# Editing a minibinder against an acylphosphatase-like protein

The starting design was a 72-residue minibinder with three strands and a helix, set against an acylphosphatase-like domain-containing protein from Bacteroidota.

Target sequence: MRTAIKIIISLDARHTGFRFYALKKGRELGIVGNISYYGDTGGIVIHAEGKDSVLQQYVNILRQGTPYSKVISIMTIPDRMLNCVYFEIMPTLIPVPGSQIKKTRSISFKIGFFGL

Starting design: DDDDKDFGEAEIIIRYKDGSFIEIDAFIEEDKNGEVTATINVYESEDFPDIEKLIGIAYRRALKKFLKRKAQ

Predicted starting complex, target first:
């Protein structure tokens, strides 16, 4: 059964790449949805869609943290199915009014580490 | 886990007093074939001059992390 959860994560440090780690692990499991910082405190919110057993596995992987960041808390709550197509990092969610995004660019390229 | 050593990342988040902002995420990873790619996402509230300088900084920081982690 496919379902959706919201995962709310607090970390011991900012700027440790946890959003990208979470993205990589979620994509490997076939999870779709989105990942953002929430507010300006470095908290992370993930909307994740997939099979319940896969979502449980994903949360357990995230709870372990990384060598670069310790998970202080992780909480899950039911979320609304949005039928996402991809798993993507999204801009920081600001709960109070502020300027809106007007421009988005994504630049991708291969790095030429030609190791003969 | 091997996957922990296959990426580098950096982010630049700037919020100005007038509510305008820049967010840049840089992410460098190696895939299963050994191919290394960079992805840079840029989110802006308006047109900012010299944004390319910030993009370059984010890229270089992500690359430095990737190379350091891969060497470990």
């Amino acid at each position: 059964m496919r379902t959706a959860i919201k995962i709310i994560i607090s970390l011991d440090a900012r700027h440790t790449g946890f959003r990208f780690y979470a993205l990589k692990k979620g994509r490997e499991l076939g999870i779709v949805g989105n990942i953002s910082y929430y507010g300006d405190t470095g908290g992370i919110v993930i909307h994740a869609e997939g099979k319940d057993s896969v979502l449980q596995q994903y949360v357990n992987i995230l709870r372990q943290g990384t060598p670069y960041s310790k998970v202080i808390s992780i909480m899950t709550i039911p979320d609304r199915m949005l039928n996402c197509v991809y798993f993507e990092i999204m801009p920081t969610l600001i709960p109070v009014p502020g300027s809106q995004i007007k421009k988005t660019r994504s630049i991708s390229f291969k790095i030429g580490f030609f190791g003969l | 886990d091997d996957d922990d050593k296959d990426f580098g990342e950096a982010e630049i988040i700037i919020r100005y007093k007038d509510g305008s902002f820049i967010e840049i995420d840089a992410f460098i990873e190696e895939d299963k074939n050994g191919e290394v790619t960079a992805t840079i996402n840029v989110y802006e509230s308006e047109d900012f001059p010299d944004i390319e300088k910030l993009i370059g900084i984010a890229y270089r920081r992500a690359l430095k992390k990737f190379l350091k982690r891969k060497a470990q």

The binder's first two strands lay across target H15 to F20 and Y37, and reached over to target T92. Its third strand paired with the target backbone from K102 to I111, while its helix touched target Y68, F109 and F113. All structures here were predicted, and all binding changes were scored by computer rather than measured.

Each variant was made from the best design so far, called the reference, and compared with it. Edits always refer to binder residues.

## I13->L and A38->Y

I13->L with A38->Y gave a predicted loss against the starting design. Binder I13, on the first strand, had rested on target Y37, while A38, on the third, had fitted against target F109 and I111. The variant could not be placed reliably, so its contacts are unknown. Tyrosine may have been too bulky for the alanine's space, but neither edit was tested alone.

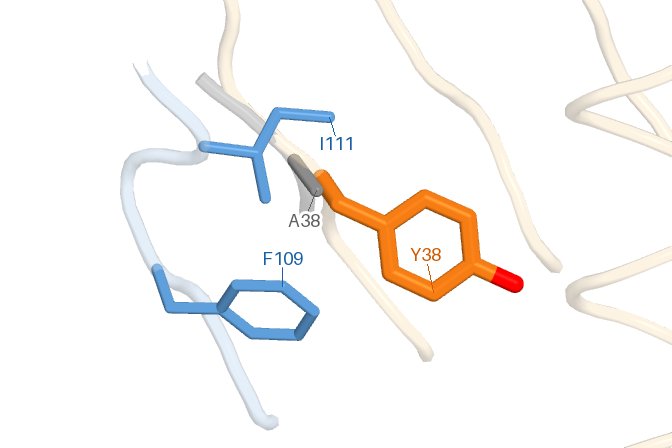
A38->Y beside target F109 and I111, with the old side chain in gray, the new one in orange and target residues in blue. Only one of the repeated predictions is pictured each time, with dashes for its possible hydrogen bonds; a bond that most other predictions lack is treated as absent in the text.

## D4->S and F7->R

D4->S and F7->R left the modelled interaction essentially unchanged. In the binder's opening loop, S4 settled against target Y68. On the first strand, R7 lay against target Y21, whereas phenylalanine had only grazed target G17. These contacts brought no net advantage, and the starting design remained the reference.

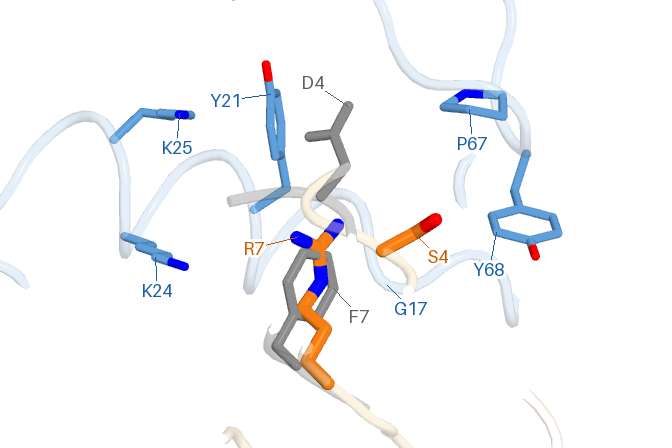
F7->R and D4->S near target G17, Y21 and Y68.

## D6->I and F7->W

D6->I together with F7->W produced a large predicted gain. Binder W7 spread over target G17, Y21, T66 and Y68 and hydrogen-bonded to the backbone of target T16. Tryptophan offers a broad ring and an NH donor, which suits a patch combining aromatic side chains with exposed backbone. Loop residue I6 only brushed target Y68, so W7 is the likelier contributor, though this pair did not isolate it. Both edits entered the new reference.

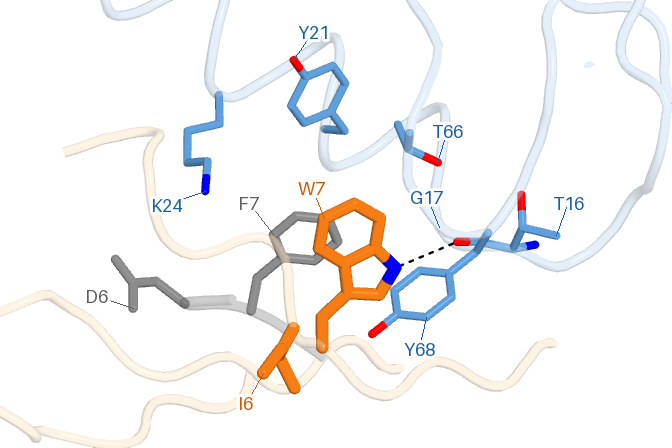
F7->W and D6->I with target T16, G17, Y21, T66 and Y68.

## E35->W and S45->Q

With E35->W and S45->Q, the modelled interaction became much weaker. Third-strand E35 had formed a salt bridge with target K110. Tryptophan still touched that lysine and reached target G112 and F113, but the extra surface may not have repaid the lost charge pairing. Loop position 45 stayed at the fringe of the interface.

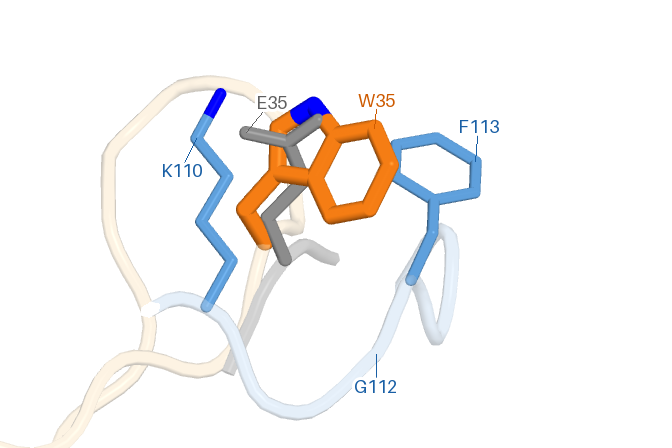
E35->W beside target K110, G112 and F113.

## I6->V and V42->A

The variant carrying I6->V and V42->A was inferior by the score. Both side chains shrank without changing partners: V6 still skimmed target Y68, and third-strand A42 kept the backbone hydrogen bond to target R105. Binder K5 left target Y21, but the contacts at the edited sites do not explain the result.

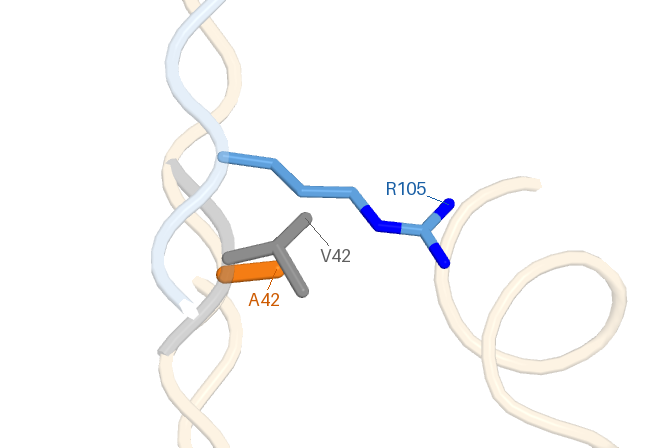
V42->A next to target R105.

## E23->A and R69->K

E23->A and R69->K were expected to hurt binding badly. Second-strand E23 had lain against target P91 and T92, hydrogen-bonding to both the side chain and the backbone of T92. Alanine's methyl group can accept no such bonds and hardly reached P91. In the helix, K69 preserved the contact with target Y68, which points to position 23 as the more probable cause.

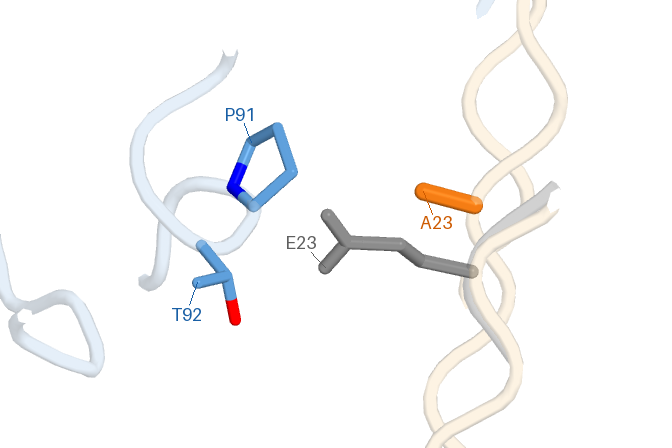
E23->A beside target P91 and T92.

## W7->M and F21->Y

A large predicted loss followed W7->M and F21->Y. Methionine retained target G17 but gave up target Y21, T66, Y68 and the hydrogen bond to T16, consistent with a need for the broad ring and its donor. Second-strand position 21 also shifted, from target S99, Q100 and I101 to I94 and I101, and may share the blame.

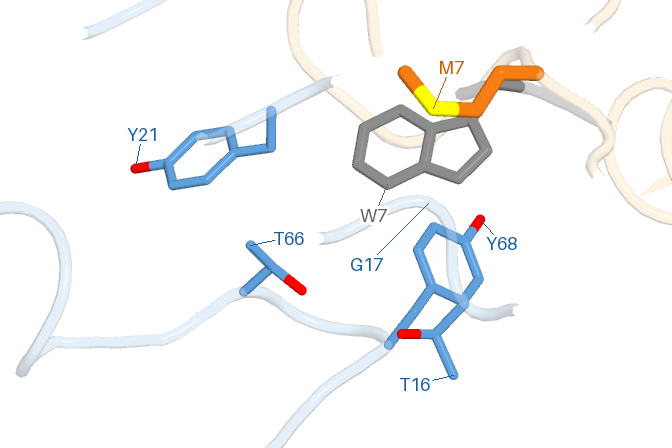
W7->M with target T16, G17, Y21, T66 and Y68.

## E9->K and E11->D

Combining E9->K with E11->D made a variant far inferior by the score. On the reference's first strand, E9 lay along target H15 to G17, while E11 hydrogen-bonded to target H15 and Y37 and paired with R19. No dependable arrangement emerged for the variant. Repulsion between the new lysine and target R19 is plausible, as is a shortfall in aspartate's reach.

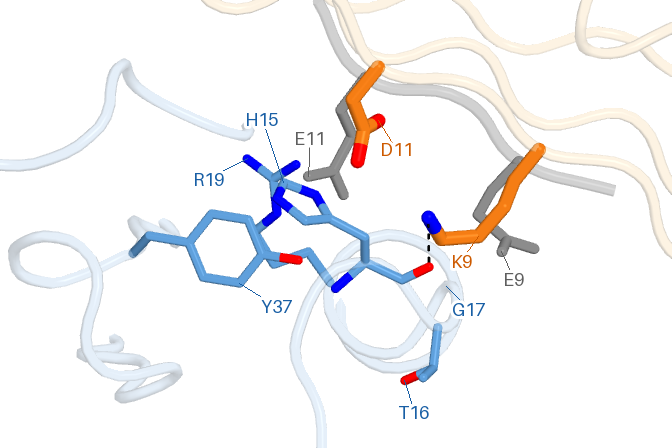
E9->K and E11->D with target H15, T16, G17, R19 and Y37.

## E9->L and Y43->I

The modelled interaction weakened sharply with E9->L and Y43->I. Leucine touched target H15 and F20 but no longer T16 or G17. Third-strand Y43 had hydrogen-bonded to the backbone of target I89 while resting on target M90, P91 and T104. Isoleucine kept P91 and T104 and added target I101, but lost M90 and the bond. Both sites may prefer side chains with a polar tip.

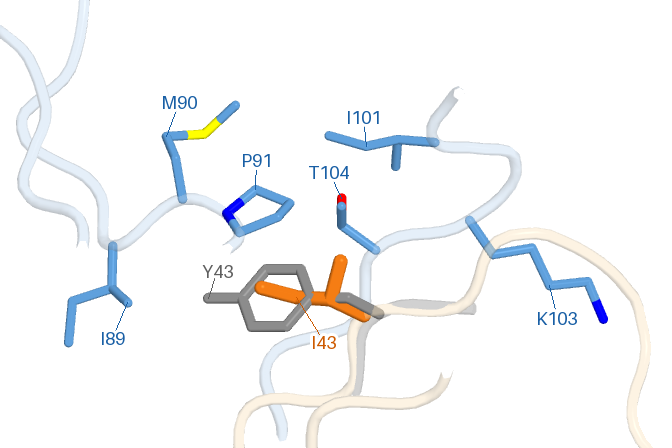
Y43->I among target I89, M90, P91, I101 and T104.

## D2->E and E11->D

D2->E plus E11->D was expected to hurt. Loop position 2 moved clear of the like-charged target E28. The shorter D11 kept its hydrogen bonds and salt bridge but no longer nestled against target Y37, and binder W7 slipped off target G17, so reach may matter here. Since D11 allowed a defined complex this time, E9->K looks the likelier source of the earlier uncertain placement.

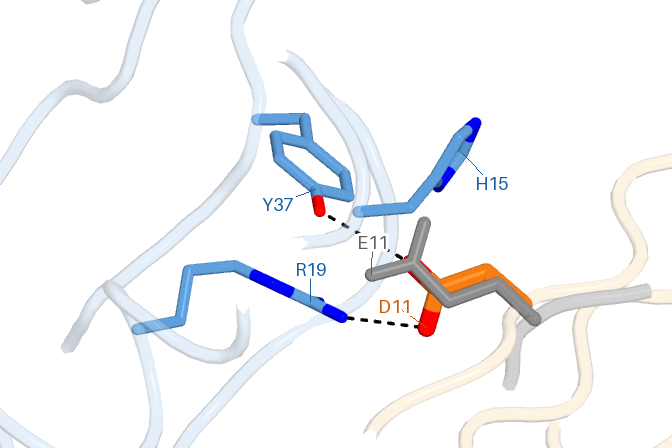
E11->D beside target H15, R19 and Y37.

## W7->F and V42->I

W7->F and V42->I led to a large predicted loss. Phenylalanine touched target G17 and Y68 but missed Y21 and T66, and it has no NH to offer the backbone of target T16. Binder I42 added contact with target R105 and I107. With I6 still in place, this strengthened the inference that tryptophan had driven the earlier predicted gain.

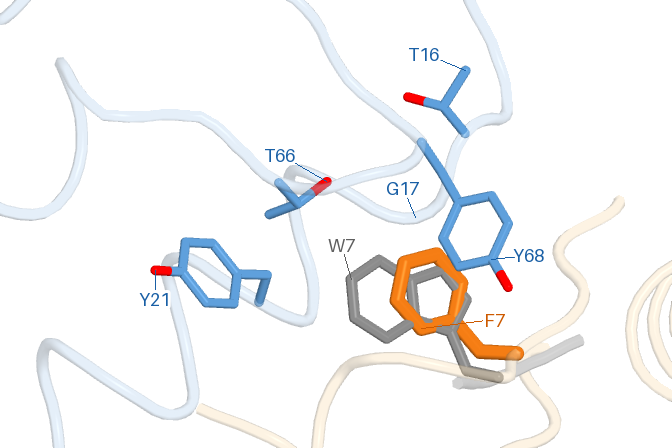
W7->F with target T16, G17, Y21, T66 and Y68.

## F27->V and T37->Q

By the score, F27->V with T37->Q was far inferior to the reference. Second-strand V27 still met target F20, though without an aromatic ring to set against it. Third-strand T37 had leaned on target K110, which glutamine scarcely touched. Binder K5 also lost its hold on target Y21, P67 and Y68, so the cost may have been spread over several sites.

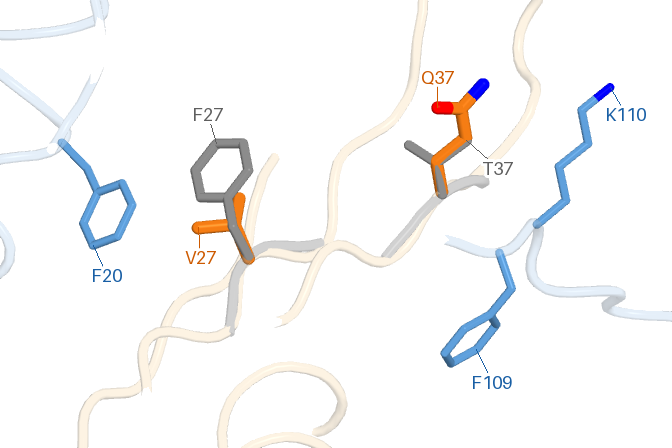
T37->Q and F27->V near target F20, F109 and K110, with the old binder laid onto the new pose.

## D1->E and V42->E

D1->E and V42->E weakened the modelled interaction. Position 1 had no lasting contact in either form. Binder E42 kept its backbone bond to target R105 and added a salt bridge to it, while binder K5 came away from target Y21, P67 and Y68. A new ion pair does not always repay the cost of stripping water from its charges, which may apply here.

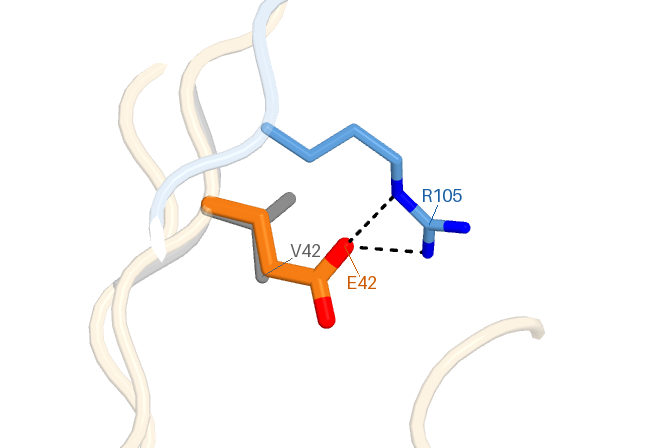
V42->E next to target R105.

## D25->E and I40->S

D25->E and I40->S were expected to hurt considerably. On the second strand, E25 preserved aspartate's salt bridge to target R19 and its contact with target F20. On the third, S40 kept the backbone bond to target I107 but lost isoleucine's contact with target F109. A small polar residue covers an aromatic ring poorly, which offers the clearest explanation, though the longer acid could also have contributed.

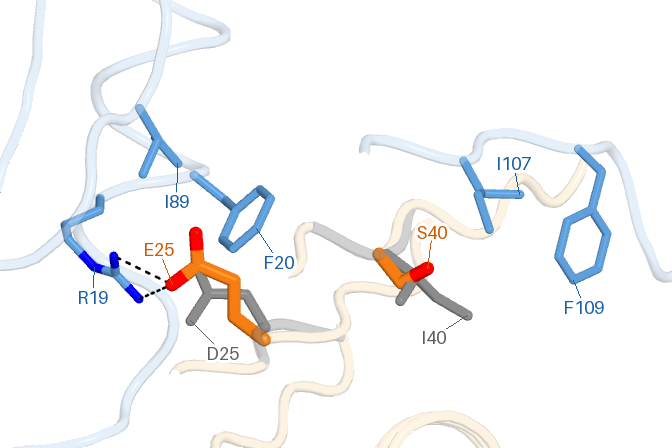
D25->E and I40->S with target R19, F20, I107 and F109.

## E11->Q and E44->I

E11->Q with E44->I gave a predicted gain. Neutral Q11 stayed against target H15 and Y37 and kept the hydrogen bond to H15, while binder E9 took over the bond to Y37 and the salt bridge to target R19. Third-strand E44 had bonded to the backbone of target K102 and K103 and paired with R105, whereas isoleucine merely grazed K103.

Removing an acid may have eased charge crowding beside binder E9. However, E9 had also reached target R19 in some inferior variants, so the contacts do not fully explain the outcome. Both edits were carried into the new reference.

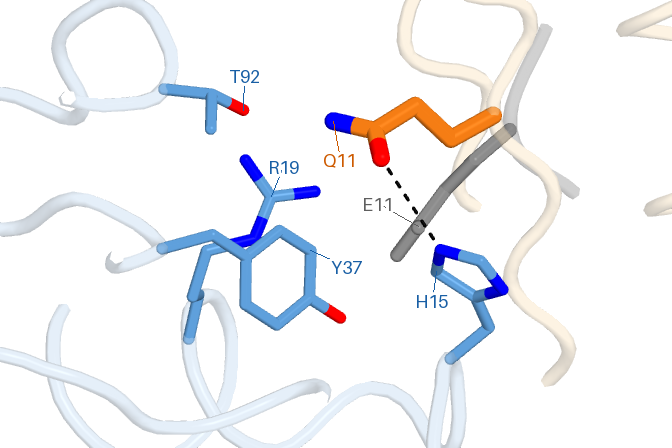
E11->Q beside target H15, R19, Y37 and T92.

## I13->H and L67->K

Against this reference, I13->H and L67->K were inferior by the score. Binder I13 had been only faintly in touch with target T92, and helix residue L67 had no regular partner. H13 now met target Y37 and K67 met target L116. Meanwhile binder E9 lost its links to target R19 and the G17 backbone, which may have outweighed those additions.

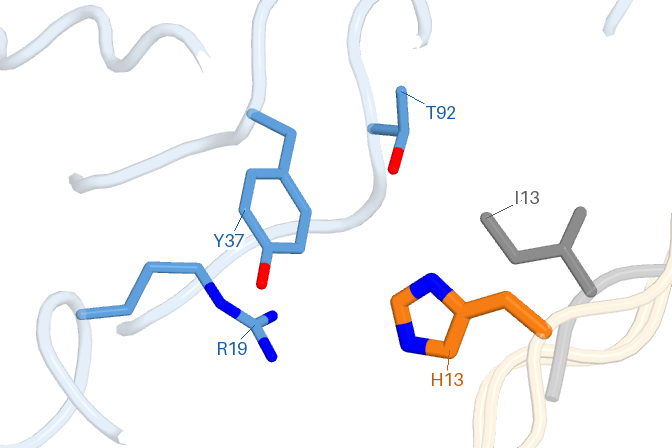
I13->H near target R19, Y37 and T92.

## E23->L and Y59->R

E23->L and Y59->R brought a large predicted loss. The variant's position on the target was too uncertain to assign contacts. Leucine cannot reproduce the hydrogen bonds from binder E23 to target T92, echoing the alanine variant. Helix residue Y59 had no persistent target contact in the reference, although replacing it could have disturbed the binder's own fold.

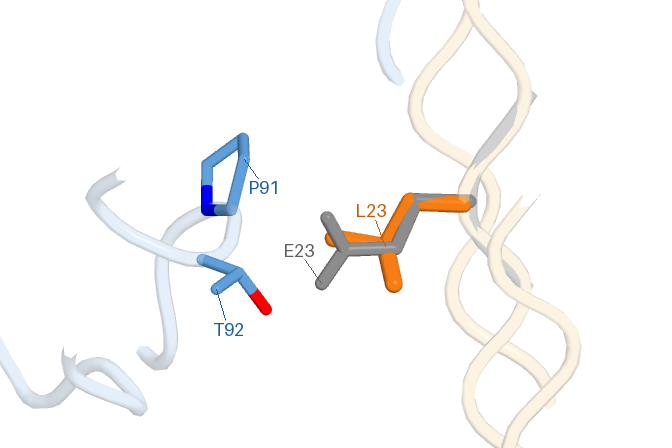
E23->L beside target P91 and T92, with the variant laid onto the reference's pose.

## E9->H and I44->W

After E9->H and I44->W, the modelled interaction was much weaker. Histidine hydrogen-bonded to target R19 and the H15 backbone, replacing glutamate's salt bridge and its bonds to target G17 and Y37. Binder W44 lay along target R105 to I107 and gained a backbone bond, while binder Y43 left target T104. With position 11 already neutral, losing another acid near target R19 may have been costly.

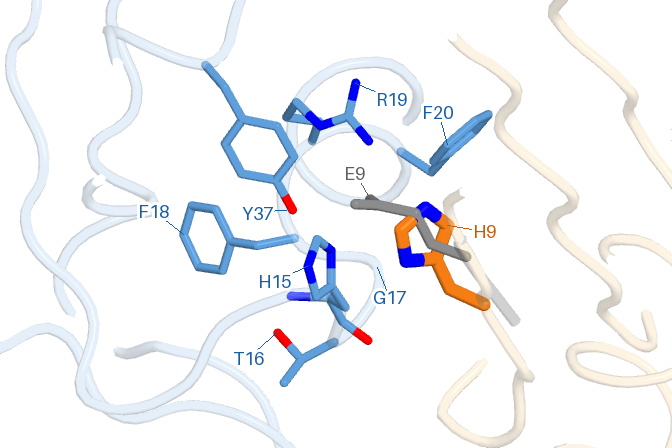
E9->H among target H15, G17, R19, F20 and Y37.

## The final design and what the target favors

The best design carried D6->I, F7->W, E11->Q and E44->I. It was far superior to the start by the score, and its interface was predicted with confidence.

Final design: DDDDKIWGEAQIIIRYKDGSFIEIDAFIEEDKNGEVTATINVYISEDFPDIEKLIGIAYRRALKKFLKRKAQ

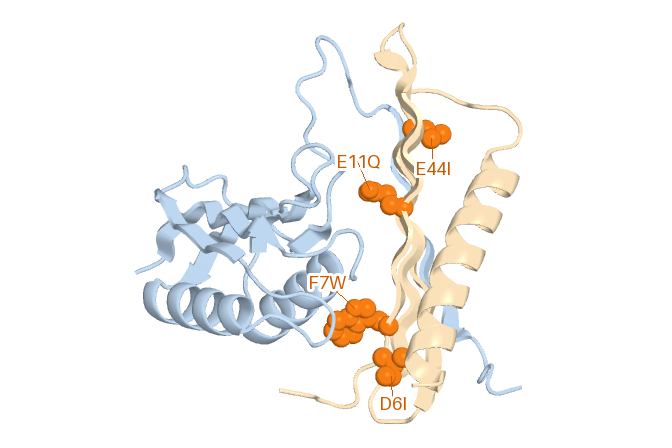
The whole final complex, with the target in pale blue, the binder in pale orange and side chains that differ from the start as orange spheres.

Because edits came in pairs, preferences at single positions remain inferences. The predictions most clearly favor tryptophan at binder position 7, covering target Y21, T66 and Y68 while bonding to the T16 backbone. Around target H15, R19 and Y37, they favor glutamate at binder position 9, glutamine at 11 and aspartate at 25. Binder position 23 appears to need a hydrogen-bond acceptor such as glutamate for target T92, and position 43 a tyrosine for target I89 to P91. An aromatic ring at 27 and a hydrophobic side chain at 40 suit target F20 and F109, respectively.

The predictions argue against shrinking binder W7, making position 23 nonpolar, removing the acid at 9 or crowding position 38. They also give little reason to chase extra contacts along the third strand, where variants with W35, E42, I42 or W44 all fell behind. What they favor is close aromatic packing with well-placed polar partners beside it.